# Redesigning a Minibinder Against a Wolbachia Toxin

The target is a putative addiction module toxin from an unclassified Wolbachia; the sequence shown may be one domain of it.

Target sequence: MEPKEYKIKFLESVDKKDLPRIPKKERETIKKAIAERLKTDPANRGEALRYGLKGYRRLKVGKCRVVYQINVIQYLVTVVSIKYRKDVYKKKIKSV

Starting binder, 93 residues: ELKKELEKSLEEAFKILKIFMKKYPKVKKELDSLLSDVVDVEVDLMDGEDYEKNAKILYNFATAFEKIAKKNNVEISDESKKIFNEFRKKFPQ

In silico complex, binder last:
């Protein structure tokens, strides 16, 4: 059996609150990158959230932290948050 | 300290949201914005950022949740009301 692709849904709050905080020219590229990373095997991407949001995972996509939930029965990934990283403004420039 | 209080309160907020969204599907769309706020707090905690900002988010979560419940004529359990009062007490403005 071929692995099934998941459908990717973005919450309305993501479209209204999160995406406008991303530079306009990056928005479609970020949405496409999220969909590509998550359409196959989303349970093995990213990391599980730690502080009580069981069933949610966080994935780093470019400058963004993306939080999503997986419905394995319906083959649906719901993106519930896209948070643009702030380290560009306050990050110390030191090699690690 | 504040980080530990935020961590505990995130668990409480998520449990209350999950129960309400399952019990009252008609209210789910309004609650998705509160879920997004709780998720944002957890992302900041994982990055070790903005504890004071995130305390204000949880303070406001309690009032925003109660407002949504009243608007939709749905009851909040006494246990959840107690948790919301604790949020407003321990995360002052």
């Amino acid at each position: 059996m071929e692995p099934k692709e998941y459908k990717i849904k973005f919450l309305e709050s993501v479209d209204k609150k999160d995406l406008p905080r991303i530079p306009k020219k990056e928005r479609e590229t970020i949405k496409k990158a999220i969909a590509e990373r998550l359409k196959t095997d989303p349970a093995n991407r990213g990391e599980a959230l730690r502080y009580g949001l069981k069933g949610y995972r966080r994935l780093k996509v470019g400058k963004c932290r993306v939080v999503y939930q997986i419905n394995v029965i319906q083959y649906l990934v719901t993106v519930v948050s896209i948070k643009y990283r702030k380290d560009v403004y306050k990050k110390k420039i030191k090699s690690v | 300290e504040l980080k530990k209080e935020l961590e505990k309160s995130l668990e409480e907020a998520f449990k209350i949201l999950k129960i309400f969204m399952k019990k009252y599907p008609k209210v789910k769309k309004e609650l998705d914005s509160l879920l997004s706020d709780v998720v944002d707090v957890e992302v900041d905690l994982m990055d070790g950022e903005d504890y004071e900002k995130n305390a204000k988010i949880l303070y406001n979560f309690a009032t925003a949740f109660e407002k949504i419940a009243k608007k939709n004529n749905v009851e909040i359990s006494d246990e959840s009301k107690k948790i919301f009062n604790e949020f407003r007490k321990k995360f002052p403005q």

Every structure and every outcome below was computed by a model, and none was measured in the laboratory.

## 1. L10->Y with D47->G

There was reason to expect that this pair of substitutions made binding weaker, so the starting design remained the template. In it, L10 on the binder's first helix lay against the target's Y51, and D47 on the second helix formed salt bridges with the target's R58 and R65. The altered design gave no pose reliable enough to read new contacts from. Glycine has no charged side chain, so losing those salt bridges probably contributed, though the two changes were not separated.

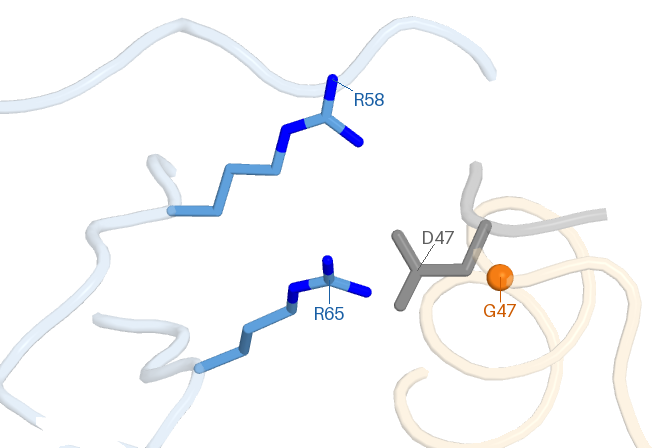
Close-up of D47->G, with the old side chain in gray, the new one in orange, and the target's R58 and R65 in blue. Here and below, any dashes link polar atoms that lie close in one sampled model; the text goes by what most predictions agree on, which may be fewer bonds.

## 2. E11->Y with M46->F

The affinity prediction for this pair was no departure from the template, which stayed in place. On helix 1, E11 had rested against the target's Y51; Y11 met L53 instead. On helix 2, M46 had covered the target's E47, L49 and R50's neighbor R58; F46 kept R58, picked up R50, and lost the other two. One set of contacts seems to have been traded for another of similar worth.

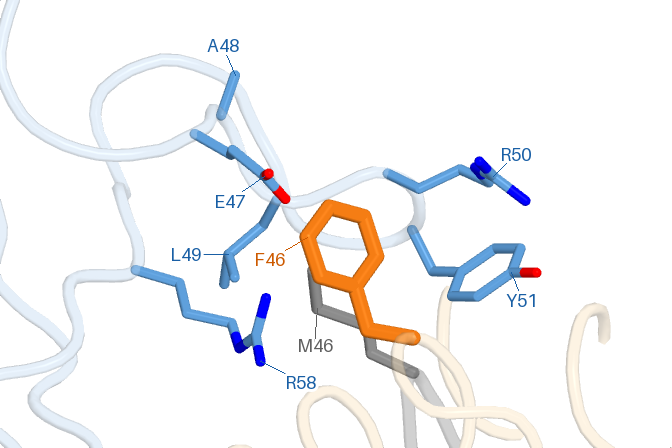
Close-up of M46->F beside the target's E47, A48, L49, R50, Y51 and R58.

## 3. E11->F

Following this single substitution, predicted binding was about unaltered, and the template did not change. F11 only grazed the target's Y51, which E11 had covered more fully, while the binder's E42 gained a contact with the target's R50. An aromatic ring might have been expected to suit a tyrosine, but the model showed no such benefit here.

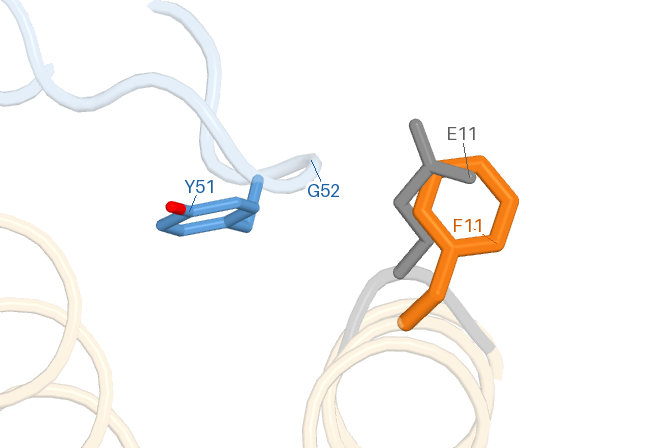
Close-up of E11->F beside the target's Y51 and G52.

## 4. E11->K with E42->S

This pair was a probable improvement on the target, and a large one by prediction; both substitutions were carried forward into a new template. K11 still lay against the target's Y51. On helix 2, E42 had touched L49 and Y51 and hydrogen-bonded to the backbone of R50 and Y51; S42 kept only the bond to R50's backbone and now touched L53. Nearby, L10 reached L53 and V39 reached L49. The smaller serine may have left room for these greasy contacts, but the share owed to each substitution is unknown.

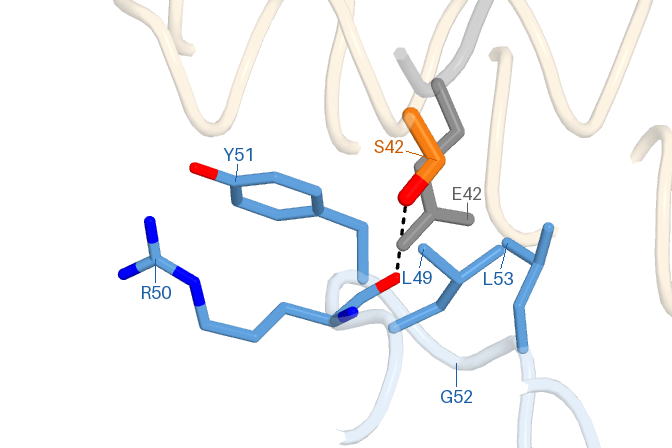
Close-up of E42->S beside the target's L49, R50, Y51, G52 and L53.

## 5. L10->S with D40->R

The call, again a prediction, was worse, and the template was kept. L10 had covered the target's Y51 and L53; S10 made only slight contact with Y51. D40, on helix 2, had hydrogen-bonded to the target's S81 and touched K83, with the like-charged D18 close by. R40 instead paired with D18 but sat near the like-charged R21. Other binder acids, E49 and D50, gained salt bridges with K83. Small, polar serine was probably a poor stand-in for greasy leucine, although R40 may share the blame.

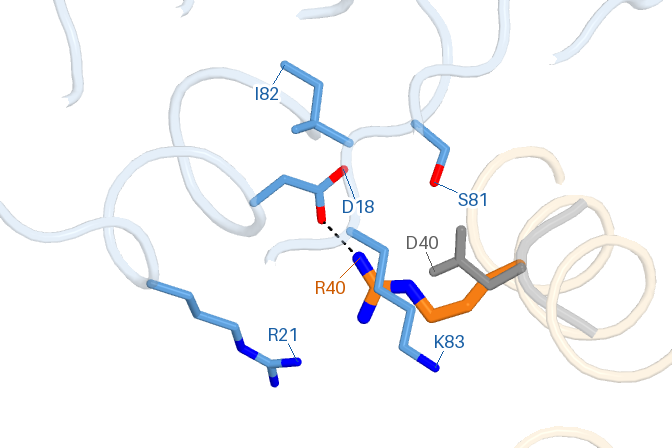
Close-up of D40->R beside the target's D18, R21, S81, I82 and K83.

## 6. L35->H with M46->I

There was reason to expect that this pair made binding much weaker, and it was not adopted. H35, on helix 2, kept L35's contact with the target's Y56, added a hydrogen bond to it, and also touched V80. I46 kept only L49 of the four residues M46 had covered: E47, L49, R50 and R58. V39 lost L49 and L53, and S42 lost its bond to R50's backbone. Isoleucine is shorter in reach than methionine, which may explain part of the loss.

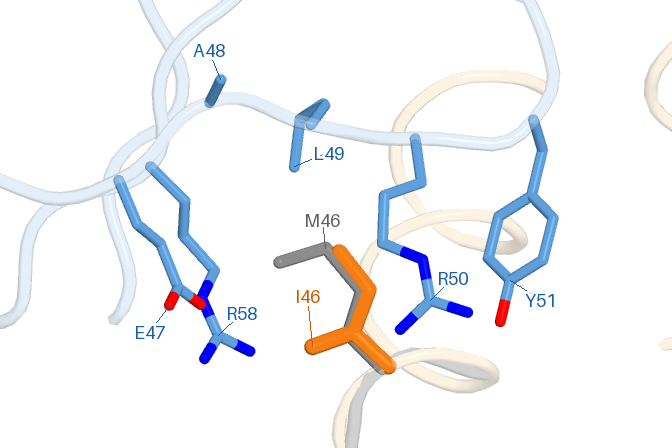
Close-up of M46->I beside the target's E47, A48, L49, R50, Y51 and R58.

## 7. S42->E with M46->E

The affinity prediction here was no departure from the running best, so the template stood. E42 hydrogen-bonded to the backbone of the target's R50, Y51 and G52, and E46 formed a salt bridge with R58. In exchange, L10 lost L53, F14 lost Y56 and V39 lost L49. The new polar and charged contacts may roughly have paid for the lost greasy ones.

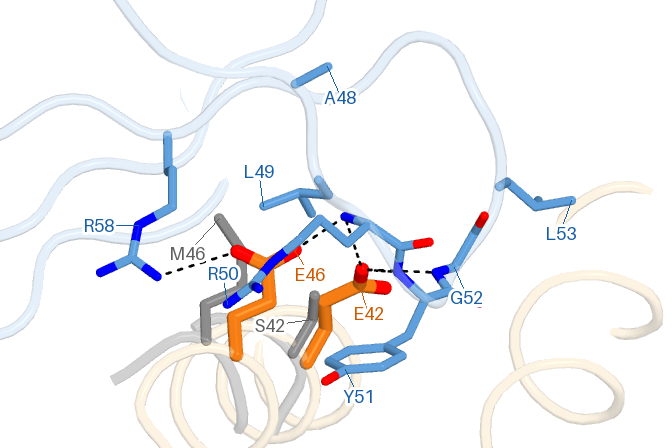
Close-up of S42->E and M46->E beside the target's A48, L49, R50, Y51, G52, L53 and R58.

## 8. S42->N with F84->L

Following this pair, predicted binding was reduced, and neither substitution was kept. N42 held on to the hydrogen bond with the target's R50 backbone and the contact with L53, and added L49. Around it, however, L10 lost L53 and V39 lost both L49 and L53, while V38 gained L53. Asparagine is larger than serine and may have disturbed these neighbors. Position 84, on helix 4, had no steady target contact before or after, but its effect was not tested separately.

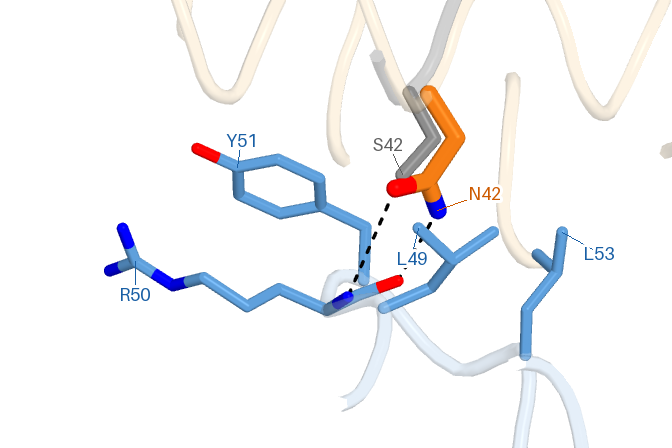
Close-up of S42->N beside the target's L49, R50, Y51 and L53.

## 9. E7->D

This lone substitution on helix 1 was a probable impairment by prediction, and the template was unchanged. D7 still lay against the target's Y51, as E7 had, and the only listed loss was V39's contact with L49. Aspartate carries the same charge on a shorter side chain, so reach may matter here, but the contacts explain little.

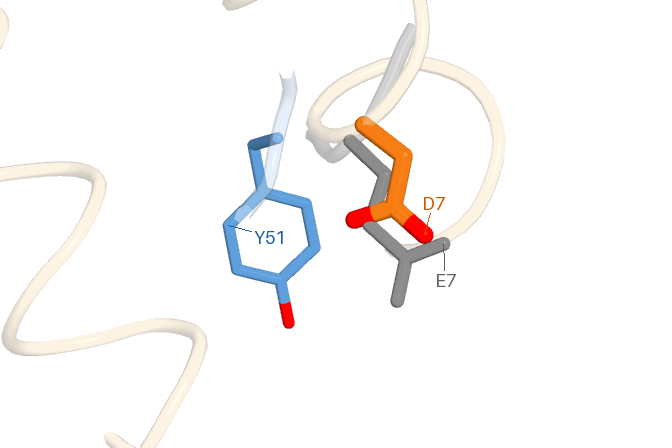
Close-up of E7->D beside the target's Y51.

## 10. E7->D with D32->G

The predicted call was much worse, and the template was retained. The binder shifted on the target. D7 now formed a salt bridge with the target's R50 as well as touching Y51, but G32, on helix 2, lost D32's contact with L11. L10 lost L53, and F14 exchanged L53 and Y56 for Y51. Since E7->D alone was also predicted to weaken binding, it probably contributed; glycine, with no side chain to touch L11, may have added to the damage.

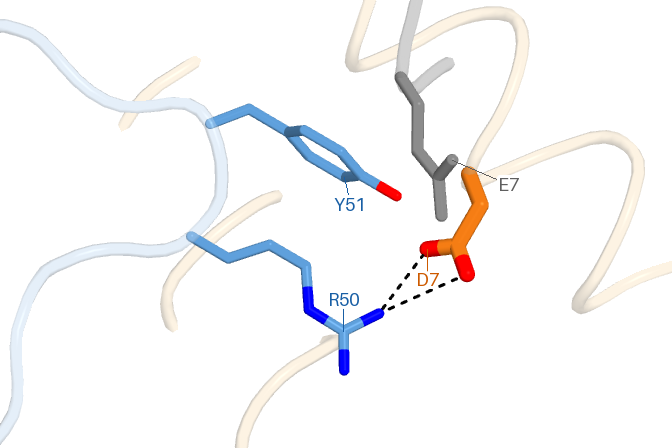
Close-up of E7->D beside the target's R50 and Y51 in the shifted pose.

## 11. V43->A

There was reason to expect that this single substitution made binding stronger, and A43 was carried into the template. On helix 2, V43 had touched the target's R58, R65 and K83. A43 touched only R65, while its backbone hydrogen-bonded to R58. D40 gained salt bridges with R65 and K83, and D44 exchanged K83 for R65, though D47 lost R65. The smaller side chain may have let the neighboring acids come closer to the target's positive charges.

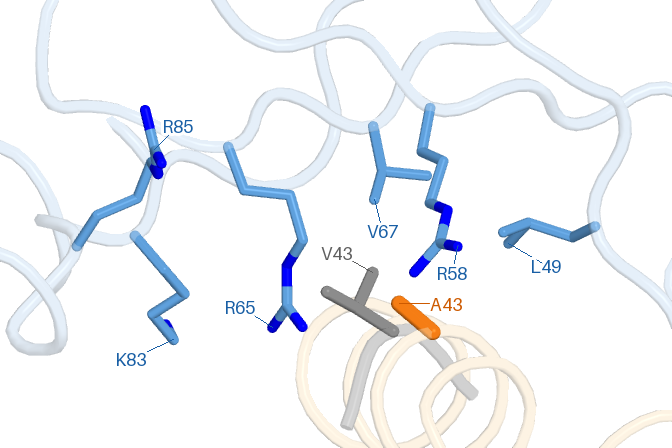
Close-up of V43->A beside the target's L49, R58, R65, V67, K83 and R85.

## 12. S33->P with P92->K

The affinity prediction was an improvement over the running best, and both substitutions joined the template. S33, on helix 2, had hydrogen-bonded to the target's K17; P33 touched S13 instead. Position 92, in a loop, had no steady target contact either way. V38 gained L53, while L45 lost its backbone hydrogen bond to Y51. These mixed changes do not clearly explain the gain, and its source cannot be assigned to either substitution.

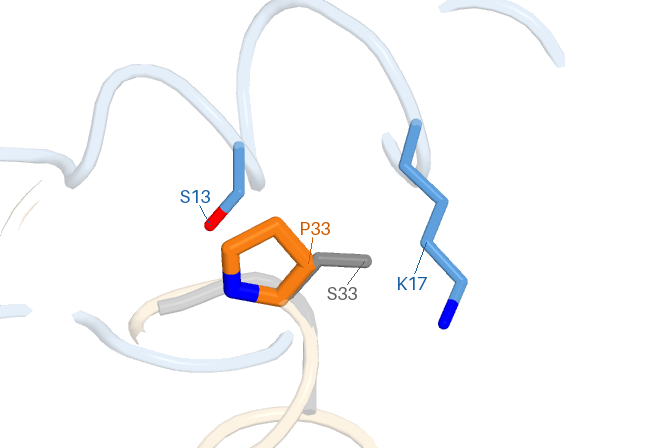
Close-up of S33->P beside the target's S13 and K17.

## 13. L10->V with M46->D

Following this pair, predicted binding was reduced, and the template stayed as it was. V10 lost the target's L53 and made only light contact with Y51. D46 formed salt bridges with R50 and R58 but gave up E47 and L49. V39 also lost L49, and S42 its bond to R50's backbone. The added charge pairs apparently did not make up for the lost greasy contact.

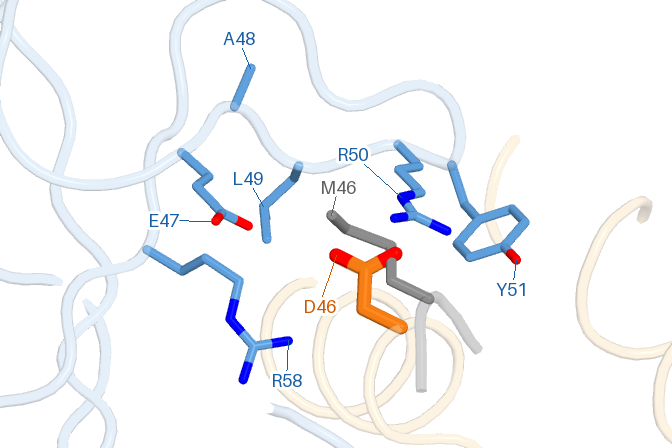
Close-up of M46->D beside the target's E47, A48, L49, R50, Y51 and R58.

## 14. F14->M with D47->G

This pair was a probable impairment by prediction and was set aside. M14, on helix 1, kept F14's contacts with the target's L53 and Y56 but lost G52. G47 gave up D47's salt bridge with R58, leaving a glancing contact. Removing a negative charge beside an arginine probably hurt, though the change at 14 came with it.

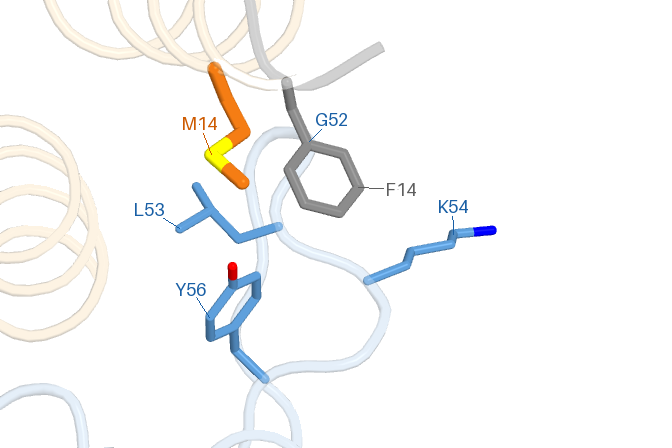
Close-up of F14->M beside the target's G52, L53, K54 and Y56.

## 15. A43->Y with L45->Y

The predicted call was much worse, leaving the template intact. Y43 kept the backbone hydrogen bond to the target's R58 and touched R58, R65 and V67. Y45 still lay against Y51, as L45 had. D47 and E49 gained salt bridges with R65, but D40 lost its own. More contact did not bring a better prediction; tyrosine's bulk at 43 may have been the problem.

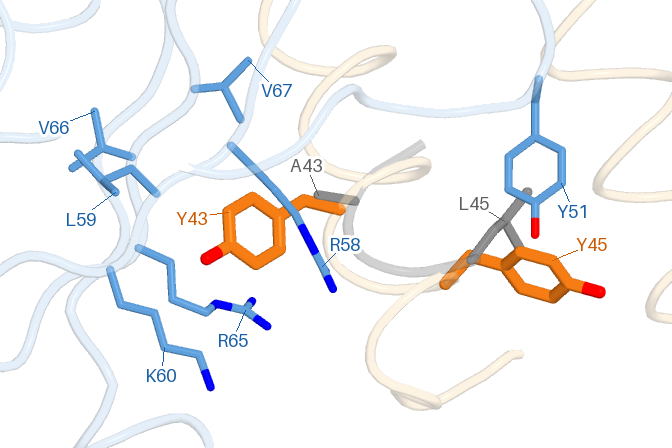
Close-up of A43->Y and L45->Y beside the target's Y51, R58, L59, K60, R65, V66 and V67.

## 16. D32->E with A43->V

There was reason to expect that this pair made binding much weaker, and the template kept D32 and A43. E32 still touched the target's L11. V43 regained contact with R58 and K83, but its backbone bond to R58 disappeared, as did the salt bridges from D40 and D44 to R65. This fits the earlier single substitution at 43, where the smaller side chain was favored, though E32 may have contributed.

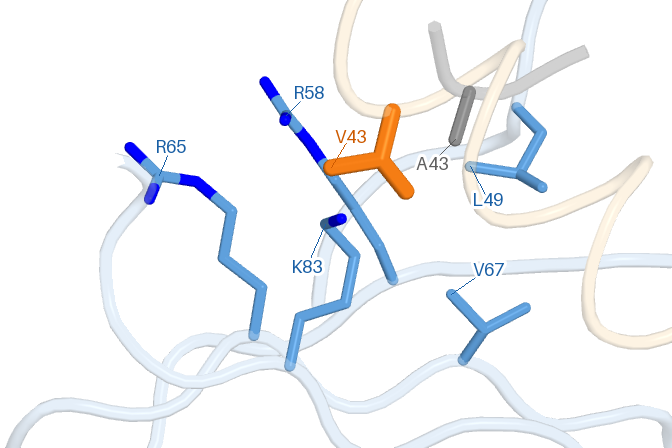
Close-up of A43->V beside the target's L49, R58, R65, V67 and K83.

## 17. L10->P with D37->E

The affinity prediction was a steep decline from the running best, and neither substitution was kept. The binder shifted, and P10 had no steady contact where L10 had covered the target's Y51 and L53. F14 lost G52, P33 lost S13 and L35 lost Y56. Position 37, on helix 2, had no steady target contact before or after. Loss of leucine's greasy surface probably contributed.

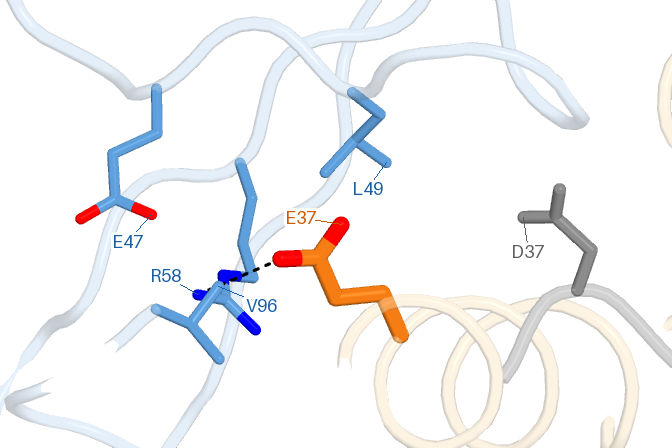
Close-up of D37->E beside the target's E47, L49, R58 and V96, with the old binder laid onto the new pose.

## 18. A43->N with M46->Q

Following this pair, predicted binding was greatly reduced, and the template did not change. N43 kept the backbone bond to the target's R58 and added a side-chain one, but lost R65. Q46 hydrogen-bonded to the backbone of A48 and R50, and gave up E47. V38 lost L53, and V39 lost L49 and L53. Extra polar bonds seem to have been a poor exchange for greasy contact.

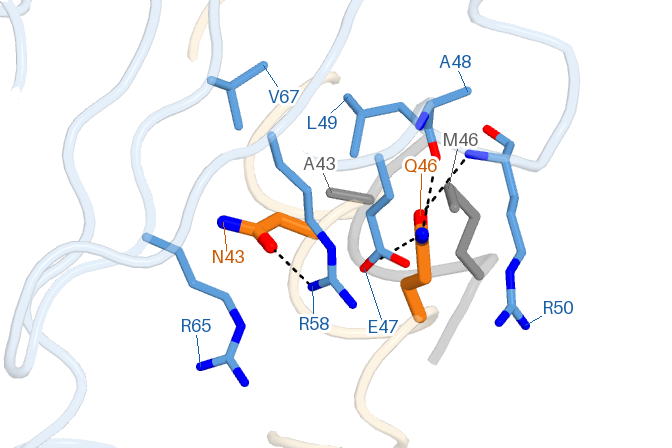
Close-up of A43->N and M46->Q beside the target's E47, A48, L49, R50, R58, R65 and V67.

## 19. L10->F with V39->I

This pair was a probable impairment, predicted to be large, and was not carried forward. F10 touched the target's Y51 and L53 just as L10 had. I39, on helix 2, kept L53, Y56, V67 and V80 but lost L49. F14 lost G52, L35 lost Y56 and V38 lost L53. Both new side chains are larger, and may have fitted less well among their neighbors.

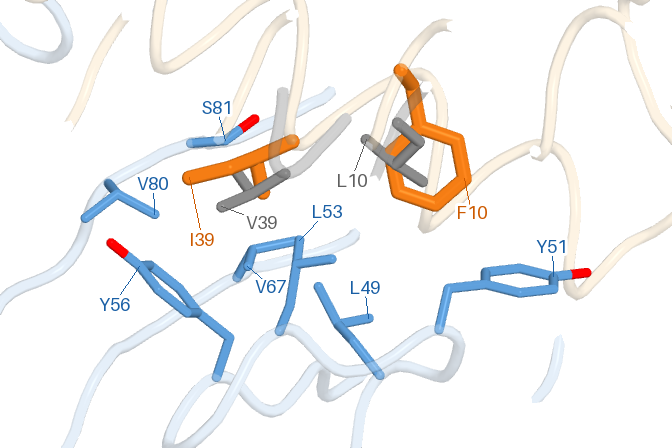
Close-up of L10->F and V39->I beside the target's L49, Y51, L53, Y56, V67, V80 and S81.

## The best design

The best prediction belonged to the template carrying E11->K, S33->P, E42->S, V43->A and P92->K, expected to bind far better than the start.

Final binder: ELKKELEKSLKEAFKILKIFMKKYPKVKKELDPLLSDVVDVSADLMDGEDYEKNAKILYNFATAFEKIAKKNNVEISDESKKIFNEFRKKFKQ

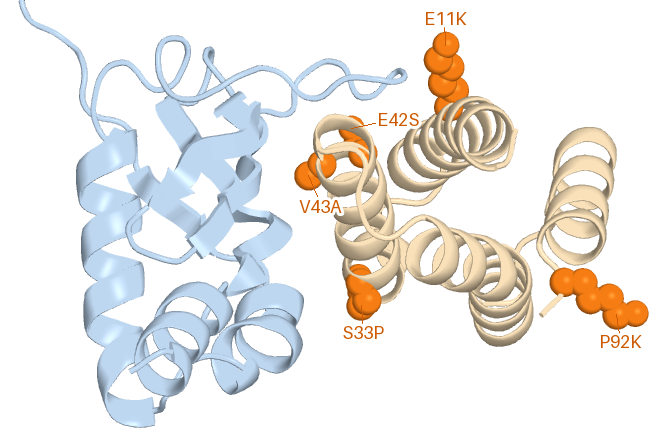
The whole final complex, with the target in pale blue, the binder in pale orange, and side chains that differ from the start as orange spheres.

## What this target wants from a binder

The predictions favor a greasy patch on the binder facing the target's L49, Y51, L53 and Y56. Leucine at 10 is central: serine, valine, proline, phenylalanine and tyrosine all accompanied weaker predictions, although each came with a second substitution. V39 and F14 belong to the same patch, but their replacements were likewise never tested alone.

Beside it, the target's R58, R65 and K83 call for acids. D40, D44 and D47 supply them, and both trials that replaced D47 with glycine fared worse, again in company. Position 43 should be small: valine to alanine helped by itself, and valine, tyrosine and asparagine each appeared in much weaker pairs.

At 42, serine sat in the best design and asparagine in a weaker one, while glutamate came out level alongside a change at 46. Methionine at 46 is the safest choice; phenylalanine and glutamate appeared in level pairs, while isoleucine, aspartate and glutamine appeared in weaker ones. Glutamate at 7 was favored over the shorter aspartate, even in isolation.

What to avoid, then, is bulk at 43, loss of leucine at 10, and giving up greasy contact for extra polar bonds. Several trials gained hydrogen bonds or salt bridges and were still predicted to bind less well, so counting new contacts is no substitute for asking which old ones were lost.